# Recognition of a BrnT family toxin by an antibody Fv

The lone tryptophan of a BrnT family toxin from Pseudomonadota lay on a strand, in a site that also took in two loops bearing glycine and acidic residues. An antibody Fv directed at this site was edited by a script, each variant being made from the current lead. All structures and changes in binding described here were predicted by computation, and none was observed in an experiment.

Target sequence: MKITSHPAKRQATLDNRGLDLDVDGAEAFAGRTLTLADDRHDYGEPRFQTYGFVRGRLVMVVWTPRGEARHVISMRHCHDKEARKVLPYLA

Starting Fv: VH: QVQLVQSGAEVKKPGASVKVSCKASGYTFTKRSIHWVRQAPGQGLEWMGRIIPKDGDTKYAPRLQDRVTMTRDTSTSTVYMELSSLRSEDTAVYYCARNRRFSPLYWGQGTTVTVSS VL: DVVMTQSPLSLPVTLGQPASISCKSSQSFADSPMGRLINWFQQRPGQSPRRLIYEASKRDSGVPDRFSGSGSGTDFTLKISRVEAEDVGVYYCMQHLEYPYTFGQGTRLEIK

Backbone model:
């Protein structure tokens, strides 16, 4: 699976959250996941939210298609309440 | 209920321009993109572009990029599509449509543009 | 551009019989979530298009359950389990994976 990200956002997310959009994104996508359409706003392009695991912790990854690649926009750890809601649905 | 009401039919000569309006109601105008799709007589659907009314951001089909301009007026909840340097091949019904779930769900009634050669 | 190829282009069907319309893309949607970027539209004579199916398989509100969508990779299908007279029209698939967004050529459904 090809993964891309904006370099400045990748560095900022690493600095502020300890998450690498490319490396940790690949790990999050590789395991058990739940992927939802992100229709919270009209971004002018399709966006998805993927829940997956990075180093044993649940993350939520926001991404958009770029050809056959997943372009990762953002990533964060999930709060305990959020994790309880989504964990039963990961496959 | 979401409504998109378009301006009336137009007859134009080759080389002229046409500007079609699409007035939106029944939702918060700035929250959803508006797309334009055209259909030549007896033919299929062609995506022309979209505008995000909040900031006016546009994306156009590359084939039309040099001739199409989309704008909006947030005070009247109206989007506009202008096509310049008209050719007989531009004869079509022009639709505006509002997105939901990444594709057009609510469609205007269509505006017929005839370009006579 | 992603090319969406429909077959058949003309589909005469006997009332009450099933109908099936194929849509093939020039680019693979093998990544499962990307297959959700396929939609189906119906255009009845003299009317604006109407979305029937979004995310490849989900029916919009008010769409009868005799319509169903499926598919993955490059191959997507719209099925009508029992064709009714009101189903006459042209059916389009659409991709919104990659700019510019593109439609199939259309399939004209007619009653024999």
């Amino acid at each position: 699976m090809k993964i891309t990200s904006h370099p400045a956002k990748r560095q900022a997310t690493l600095d502020n959250r300890g998450l690498d959009l490319d490396v940790d994104g690949a790990e999050a996508f590789a395991g058990r996941t739940l992927t939802l359409a992100d229709d919270r706003h009209d971004y002018g392009e399709p966006r998805f939210q993927t829940y997956g695991f990075v180093r044993g912790r649940l993350v939520m990854v926001v991404w958009t298609p770029r050809g056959e690649a997943r372009h990762v926009i953002s990533m964060r750890h999930c709060h305990d309440k959020e994790a309880r809601k989504v964990l039963p649905y990961l496959a | 209920q979401v409504q998109l009401v378009q301006s009336g039919a137009e007859v134009k000569k080759p080389g002229a321009s046409v500007k079609v309006s699409c007035k939106a109601s029944g939702y918060t105008f700035t929250k959803r993109s508006i797309h334009w799709v055209r259909q030549a007589p007896g033919q299929g659907l062609e995506w022309m572009g979209r505008i995000i009314p909040k900031d006016g951001d546009t994306k156009y089909a590359p084939r039309l990029q040099d001739r199409v301009t989309m704008t909006r007026d947030t005070s009247t909840s109206t989007v506009y599509m202008e096509l310049s340097s008209l050719r007989s091949e531009d004869t079509a019904v022009y639709y505006c449509a509002r997105n939901r779930r990444f594709s057009p769900l609510y469609w205007g009634q269509g505006t017929t543009v005839t370009v006579s050669s | 551009d992603v090319v969406m190829t429909q077959s058949p282009l003309s589909l005469p069907v006997t009332l009450g019989q099933p109908a099936s319309i194929s849509c093939k893309s020039s680019q693979s949607f093998a990544d499962s979530p990307m297959g959700r970027l396929i939609n189906w539209f119906q255009q009845r004579p003299g009317q604006s298009p109407r979305r029937l199916i979004y995310e490849a398989s989900k029916r919009d509100s008010g769409v009868p359950d005799r319509f169903s969508g499926s598919g993955s990779g490059t191959d997507f299908t719209l099925k009508i389990s029992r064709v009714e007279a009101e189903d006459v029209g042209v059916y389009y698939c659409m991709q919104h994976l990659e700019y510019p967004y593109t439609f199939g050529q259309g399939t004209r459904l007619e009653i024999k």

Antibody residues are marked HC (heavy chain) or LC (light chain), and unmarked residues belong to the toxin. Numbering is sequential along each chain.

## 1. LC M34K and LC H96I

LC M34, in CDR-L1, rested against W63 and P65, while LC H96, in CDR-L3, only grazed P46. Replacing them with lysine and isoleucine gave a better predicted binder, which became the current lead.

LC K34 kept the P65 contact and hydrogen-bonded to the backbone of G67, E68 and A69, and LC I96 settled against P46. An amine among loop carbonyls and a nonpolar group on proline were both plausible gains, though their shares could not be separated.

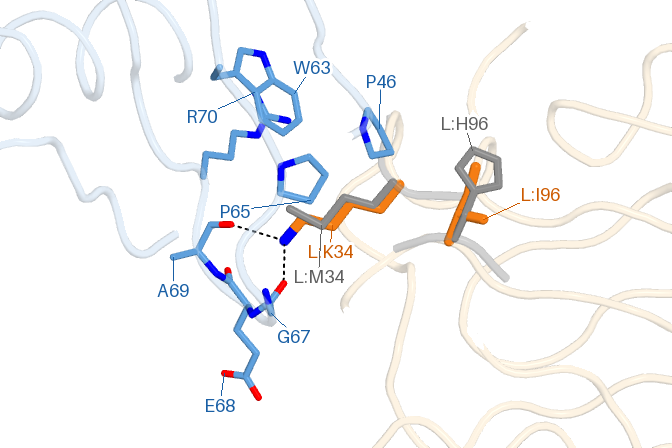
LC M34K and LC H96I near P46, W63, P65 and G67 to R70, with old side chains gray, new ones orange and toxin residues blue. These views use one predicted model apiece and draw its polar contacts as dashes; only those that persist from model to model count as bonds in the text.

## 2. LC Y99W

In CDR-L3, LC Y99 hydrogen-bonded to the G44 backbone. The tryptophan variant outperformed the current lead in silico and was carried forward. LC W99 gave up that bond and lay against E45, suggesting that a broader ring was worth more here than the hydroxyl.

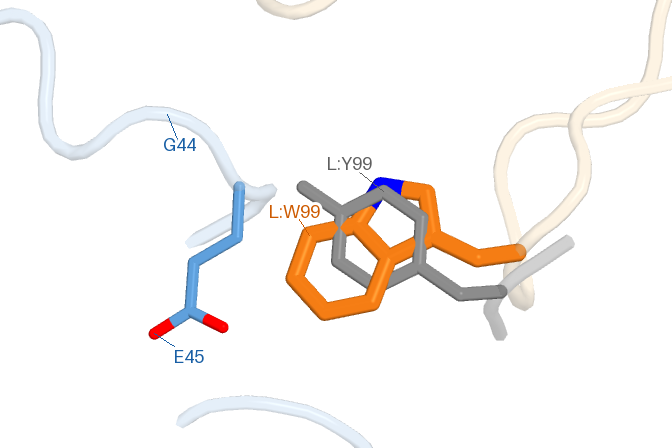
LC Y99W beside G44 and E45.

## 3. LC K34M and LC W99Y

Two reversions removed LC K34, which touched P65 and bonded to the G67 and A69 backbone, and LC W99, which lay against E45. The result was a poorer predicted binder.

LC Y99 regained its G44 bond, and LC M34 touched P65 and E68 to R70 without hydrogen bonding. Given variant 2, losing the tryptophan probably explained at least part of the decline.

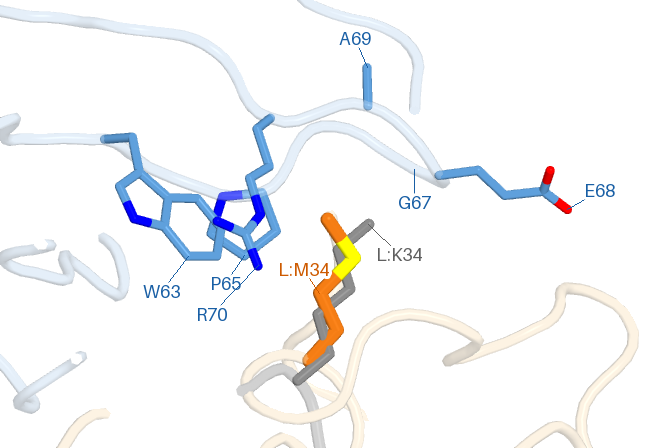
LC K34M with W63, P65 and G67 to R70.

## 4. HC F102L

HC F102, in CDR-H3, spanned A37 and P46. With leucine there, the Fv underperformed in silico. HC L102 reached only P46, and neighboring HC R101 lost contact with D39. The smaller side chain apparently could not cover the surface that the ring had.

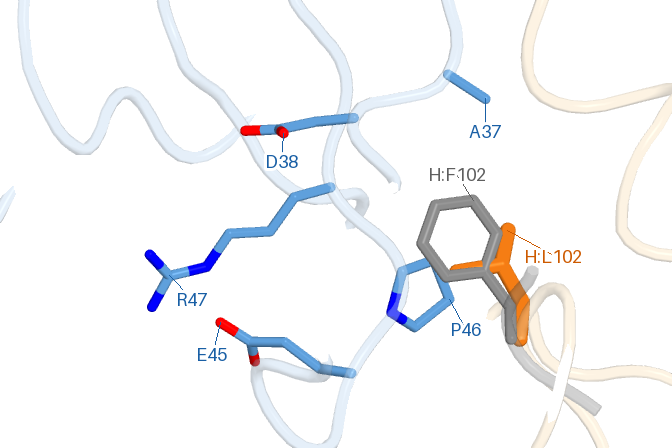
HC F102L among A37, D38 and E45 to R47.

## 5. LC L37W

Tryptophan replaced LC L37, a CDR-L1 residue nestled against P46, F48 and P65. This variant was a far poorer predicted binder. Its complex could not be modelled with confidence, so no new contacts could be assigned. The space that fitted leucine was probably too tight for an indole.

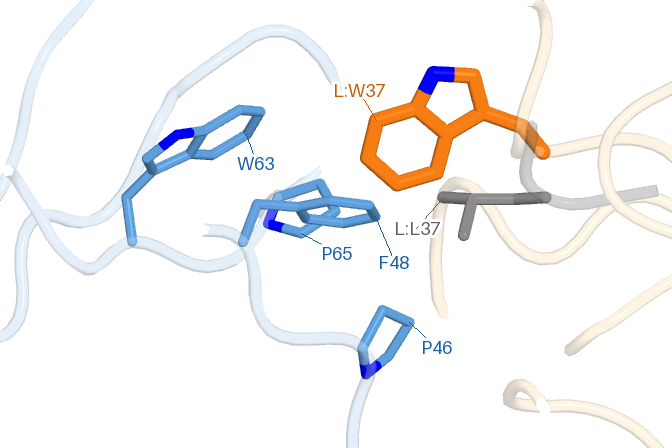
LC L37W with P46, F48, W63 and P65.

## 6. LC K34F and LC W99Y

Phenylalanine replaced LC K34, with its P65 contact and bonds to G67 and A69, while LC W99, on E45, reverted to tyrosine. The pair underperformed in silico.

LC F34 touched W63, P65 and E68 but could not bond to the loop. LC Y99 again bonded to G44, and LC P33 lost F48. As in variant 3, the accompanying tyrosine obscured the cost of removing the lysine.

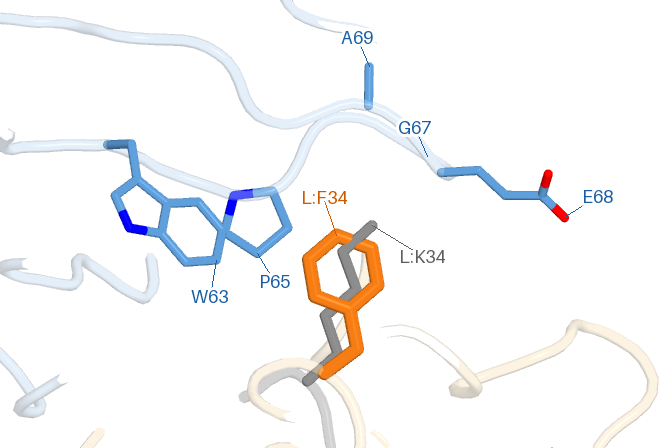
LC K34F with W63, P65 and G67 to A69.

## 7. HC R32Y and LC E98D

HC R32, in CDR-H1, only brushed D42, and LC E98, in CDR-L3, had no stable partner on the toxin. With tyrosine and aspartate in their places, the variant outperformed the current lead in silico and succeeded it.

HC Y32 remained marginal, whereas LC D98 met R66 and G67 and bonded to the G67 backbone. The backbones of LC L97 and LC S28 gained bonds to G67 and E68, respectively, and LC K34 reached W63, although HC R101 lost D39 and LC R36 lost T35. The shorter acid may have let the light chain sit closer to the loop, but neither edit was tested alone.

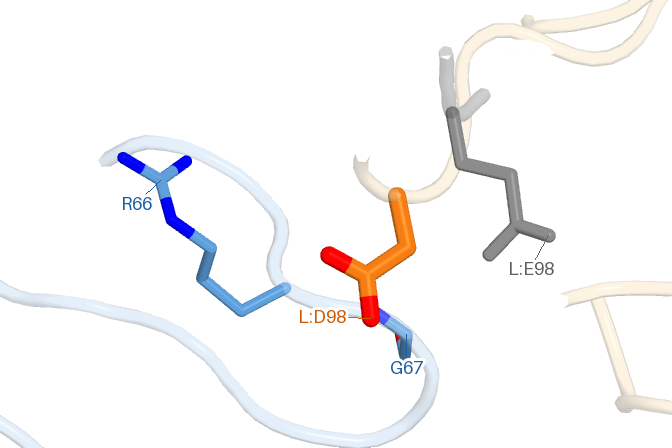
LC E98D beside R66 and G67.

## 8. LC D98W

LC D98, which touched R66 and bonded to G67, was changed to tryptophan. A far poorer predicted binder resulted.

LC W98 still touched G67, but its hydrogen bond was gone, as were those from LC L97 and LC S28. Gains elsewhere, at T35, D39 and R47, did not compensate. Considered alongside the earlier glutamate, this suggested that a short polar side chain best suited the position.

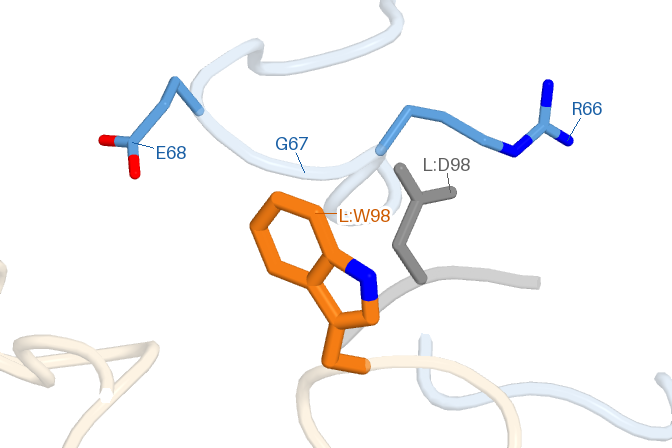
LC D98W beside R66, G67 and E68.

## 9. LC P33L

LC P33, in CDR-L1, sat on T35, F48 and W63. Its leucine variant underperformed in silico. LC L33 kept T35 and W63 but missed F48, and the backbone bonds from LC S28 to E68 and LC S32 to R70 disappeared. Proline probably both fitted the aromatic patch and held its own loop in shape.

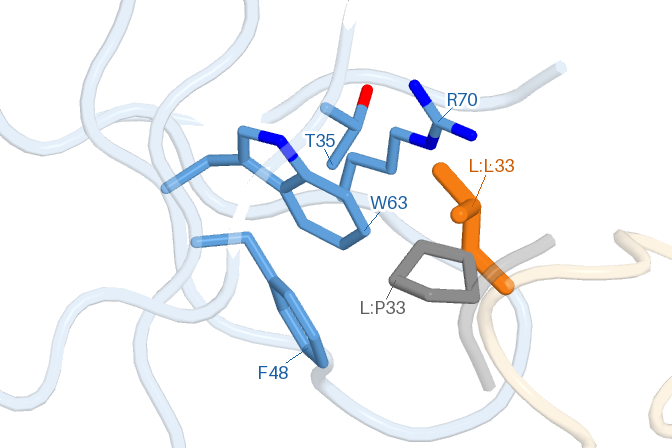
LC P33L with T35, F48, W63 and R70.

## 10. HC I52N and LC L97Q

Amides replaced HC I52, which leaned on G44 from CDR-H2, and LC L97, which lay against G67 from CDR-L3 and shared a main-chain hydrogen bond with it. In silico, the variant underperformed by a wide margin.

HC N52 left G44 and merely grazed D42. LC Q97 bonded to the G67 backbone, but the packing and main-chain pairing were lost. HC R50 also lost its G44 bond, and LC D98 its R66 contact. Disturbing both toxin loops at once may have accounted for the large drop.

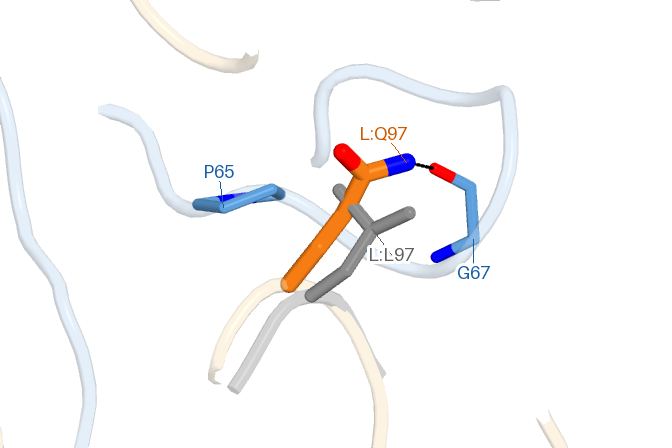
LC L97Q near P65 and G67.

## 11. HC I52V

HC I52, in contact with G44, was shortened to valine. The variant was about as good a predicted binder as the current lead, which stayed in place. HC V52 only skimmed D42, Y43 and G44, implying that close packing at this position contributed little.

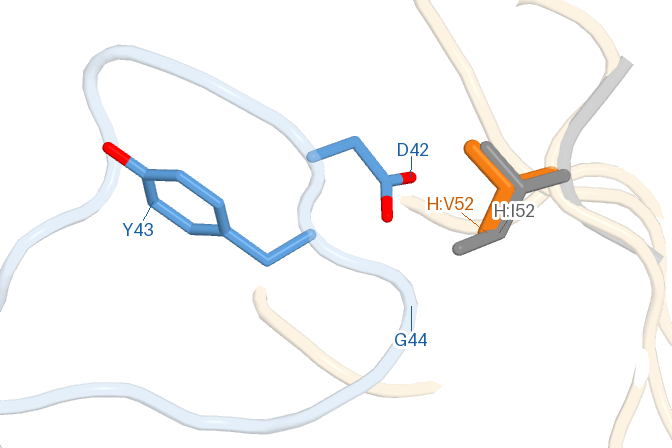
HC I52V near D42, Y43 and G44.

## 12. HC R50K and LC S28L

HC R50, in CDR-H2, touched G44 and bonded to its backbone, while LC S28, in CDR-L1, bonded through its own backbone to E68. Substituting lysine and leucine made a poorer predicted binder.

HC K50 stayed on G44 but moved its bond to the Y43 backbone, and LC L28 made no lasting contact. LC S32 also lost its R70 bond. New heavy-chain contacts at D42 and G44 seemingly failed to offset these changes, though either edit could have been responsible.

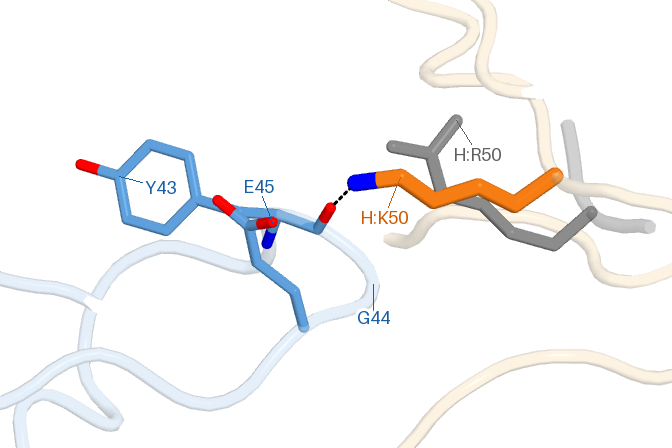
HC R50K beside Y43, G44 and E45.

## 13. LC L97N and LC Y101W

Within CDR-L3, asparagine replaced LC L97, the main-chain partner of G67, and tryptophan replaced LC Y101, which lightly touched G44 to P46. Together the edits underperformed in silico.

LC N97 still touched and bonded to G67, though no longer backbone to backbone, and LC W101 met P46. In CDR-L1, LC D31 and LC S32 lost their links to R70 and LC P33 lost F48, so the cost may have been partly indirect.

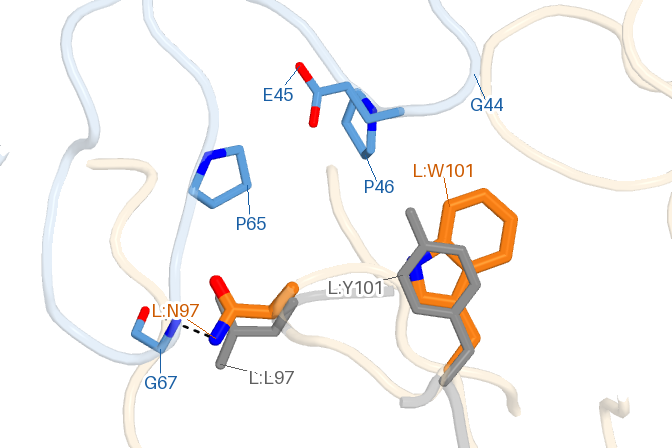
LC L97N and LC Y101W with G44 to P46, P65 and G67.

## 14. LC D31N and LC W99H

LC D31, in CDR-L1, formed a salt bridge with R70, whereas LC W99 by now only brushed G44, E45 and R66. The variant carrying asparagine and histidine was a poorer predicted binder.

LC N31 touched M1 and hydrogen-bonded with E68 and R70, LC H99 scarcely reached G44, and LC K34 slipped off W63 and P65. Neutral bonds perhaps could not replace the charge pair, although the smaller ring may also have mattered.

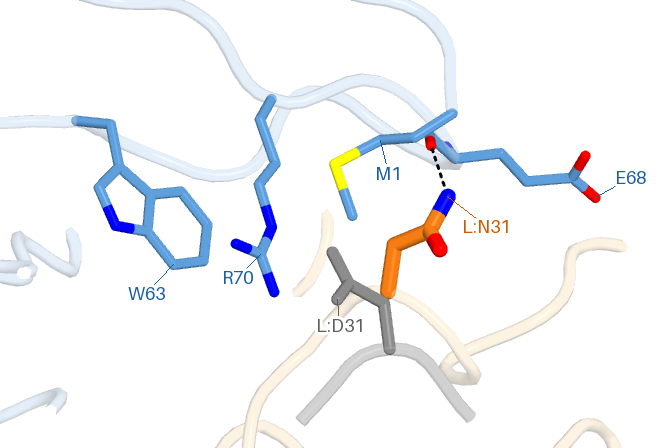
LC D31N with M1, W63, E68 and R70.

## 15. HC S33D and LC L37N

HC S33, in CDR-H1, held D42 through backbone and side-chain hydrogen bonds, and LC L37 lay against P46, F48 and P65. Changing them to aspartate and asparagine produced a far poorer predicted binder.

No reliable arrangement of the complex emerged, leaving no contacts to explain the result. Repulsion from D42 and a polar amide on a nonpolar patch were both reasonable suspects.

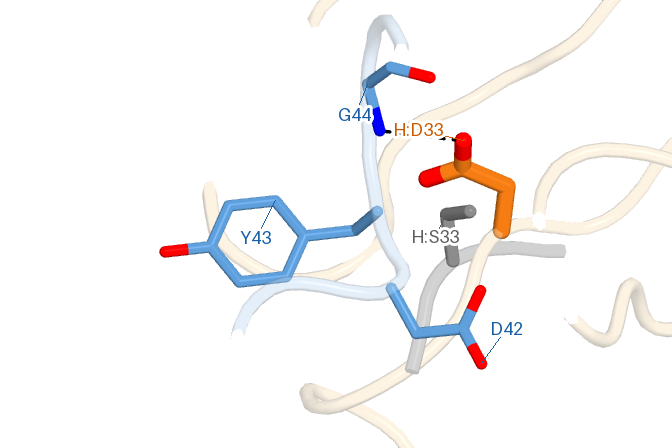
HC S33D near D42, Y43 and G44.

## The final lead and what the predictions favored

Variant 7 was the best design overall and a far better predicted binder than the starting Fv. It carried HC R32Y, LC M34K, LC H96I, LC E98D and LC Y99W, of which only the last had been tested alone.

Final Fv: VH: QVQLVQSGAEVKKPGASVKVSCKASGYTFTKYSIHWVRQAPGQGLEWMGRIIPKDGDTKYAPRLQDRVTMTRDTSTSTVYMELSSLRSEDTAVYYCARNRRFSPLYWGQGTTVTVSS VL: DVVMTQSPLSLPVTLGQPASISCKSSQSFADSPKGRLINWFQQRPGQSPRRLIYEASKRDSGVPDRFSGSGSGTDFTLKISRVEAEDVGVYYCMQILDWPYTFGQGTRLEIK

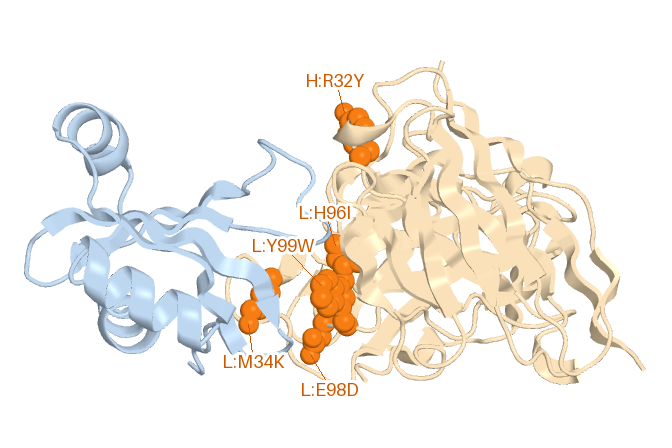
The final complex, with the toxin pale blue, the Fv pale orange and side chains that differ from the start as orange spheres.

Across the largely nonpolar surface of A37, P46, F48, W63 and P65, the predictions favored closely sized hydrophobic partners: LC P33, LC L37, LC I96 and the aromatic HC F102. Along R66 to R70, they favored designs rich in hydrogen bonds to the toxin backbone, made by the long donor LC K34, the short acid LC D98 and the main chain of LC L97, with acidic LC D31 opposite R70. At D42 to E45, the favored design placed the small, neutral HC S33 on D42, HC R50 on G44 and the broad ring of LC W99 nearby, while HC I52 tolerated valine.

The predictions argued against tryptophan in place of LC L37 or LC D98, and against leucine in place of LC P33 or HC F102. Less certainly, because the edits came in pairs, they also disfavored an acid facing D42, loss of the charge facing R70, and amides in place of the interface's aliphatic residues.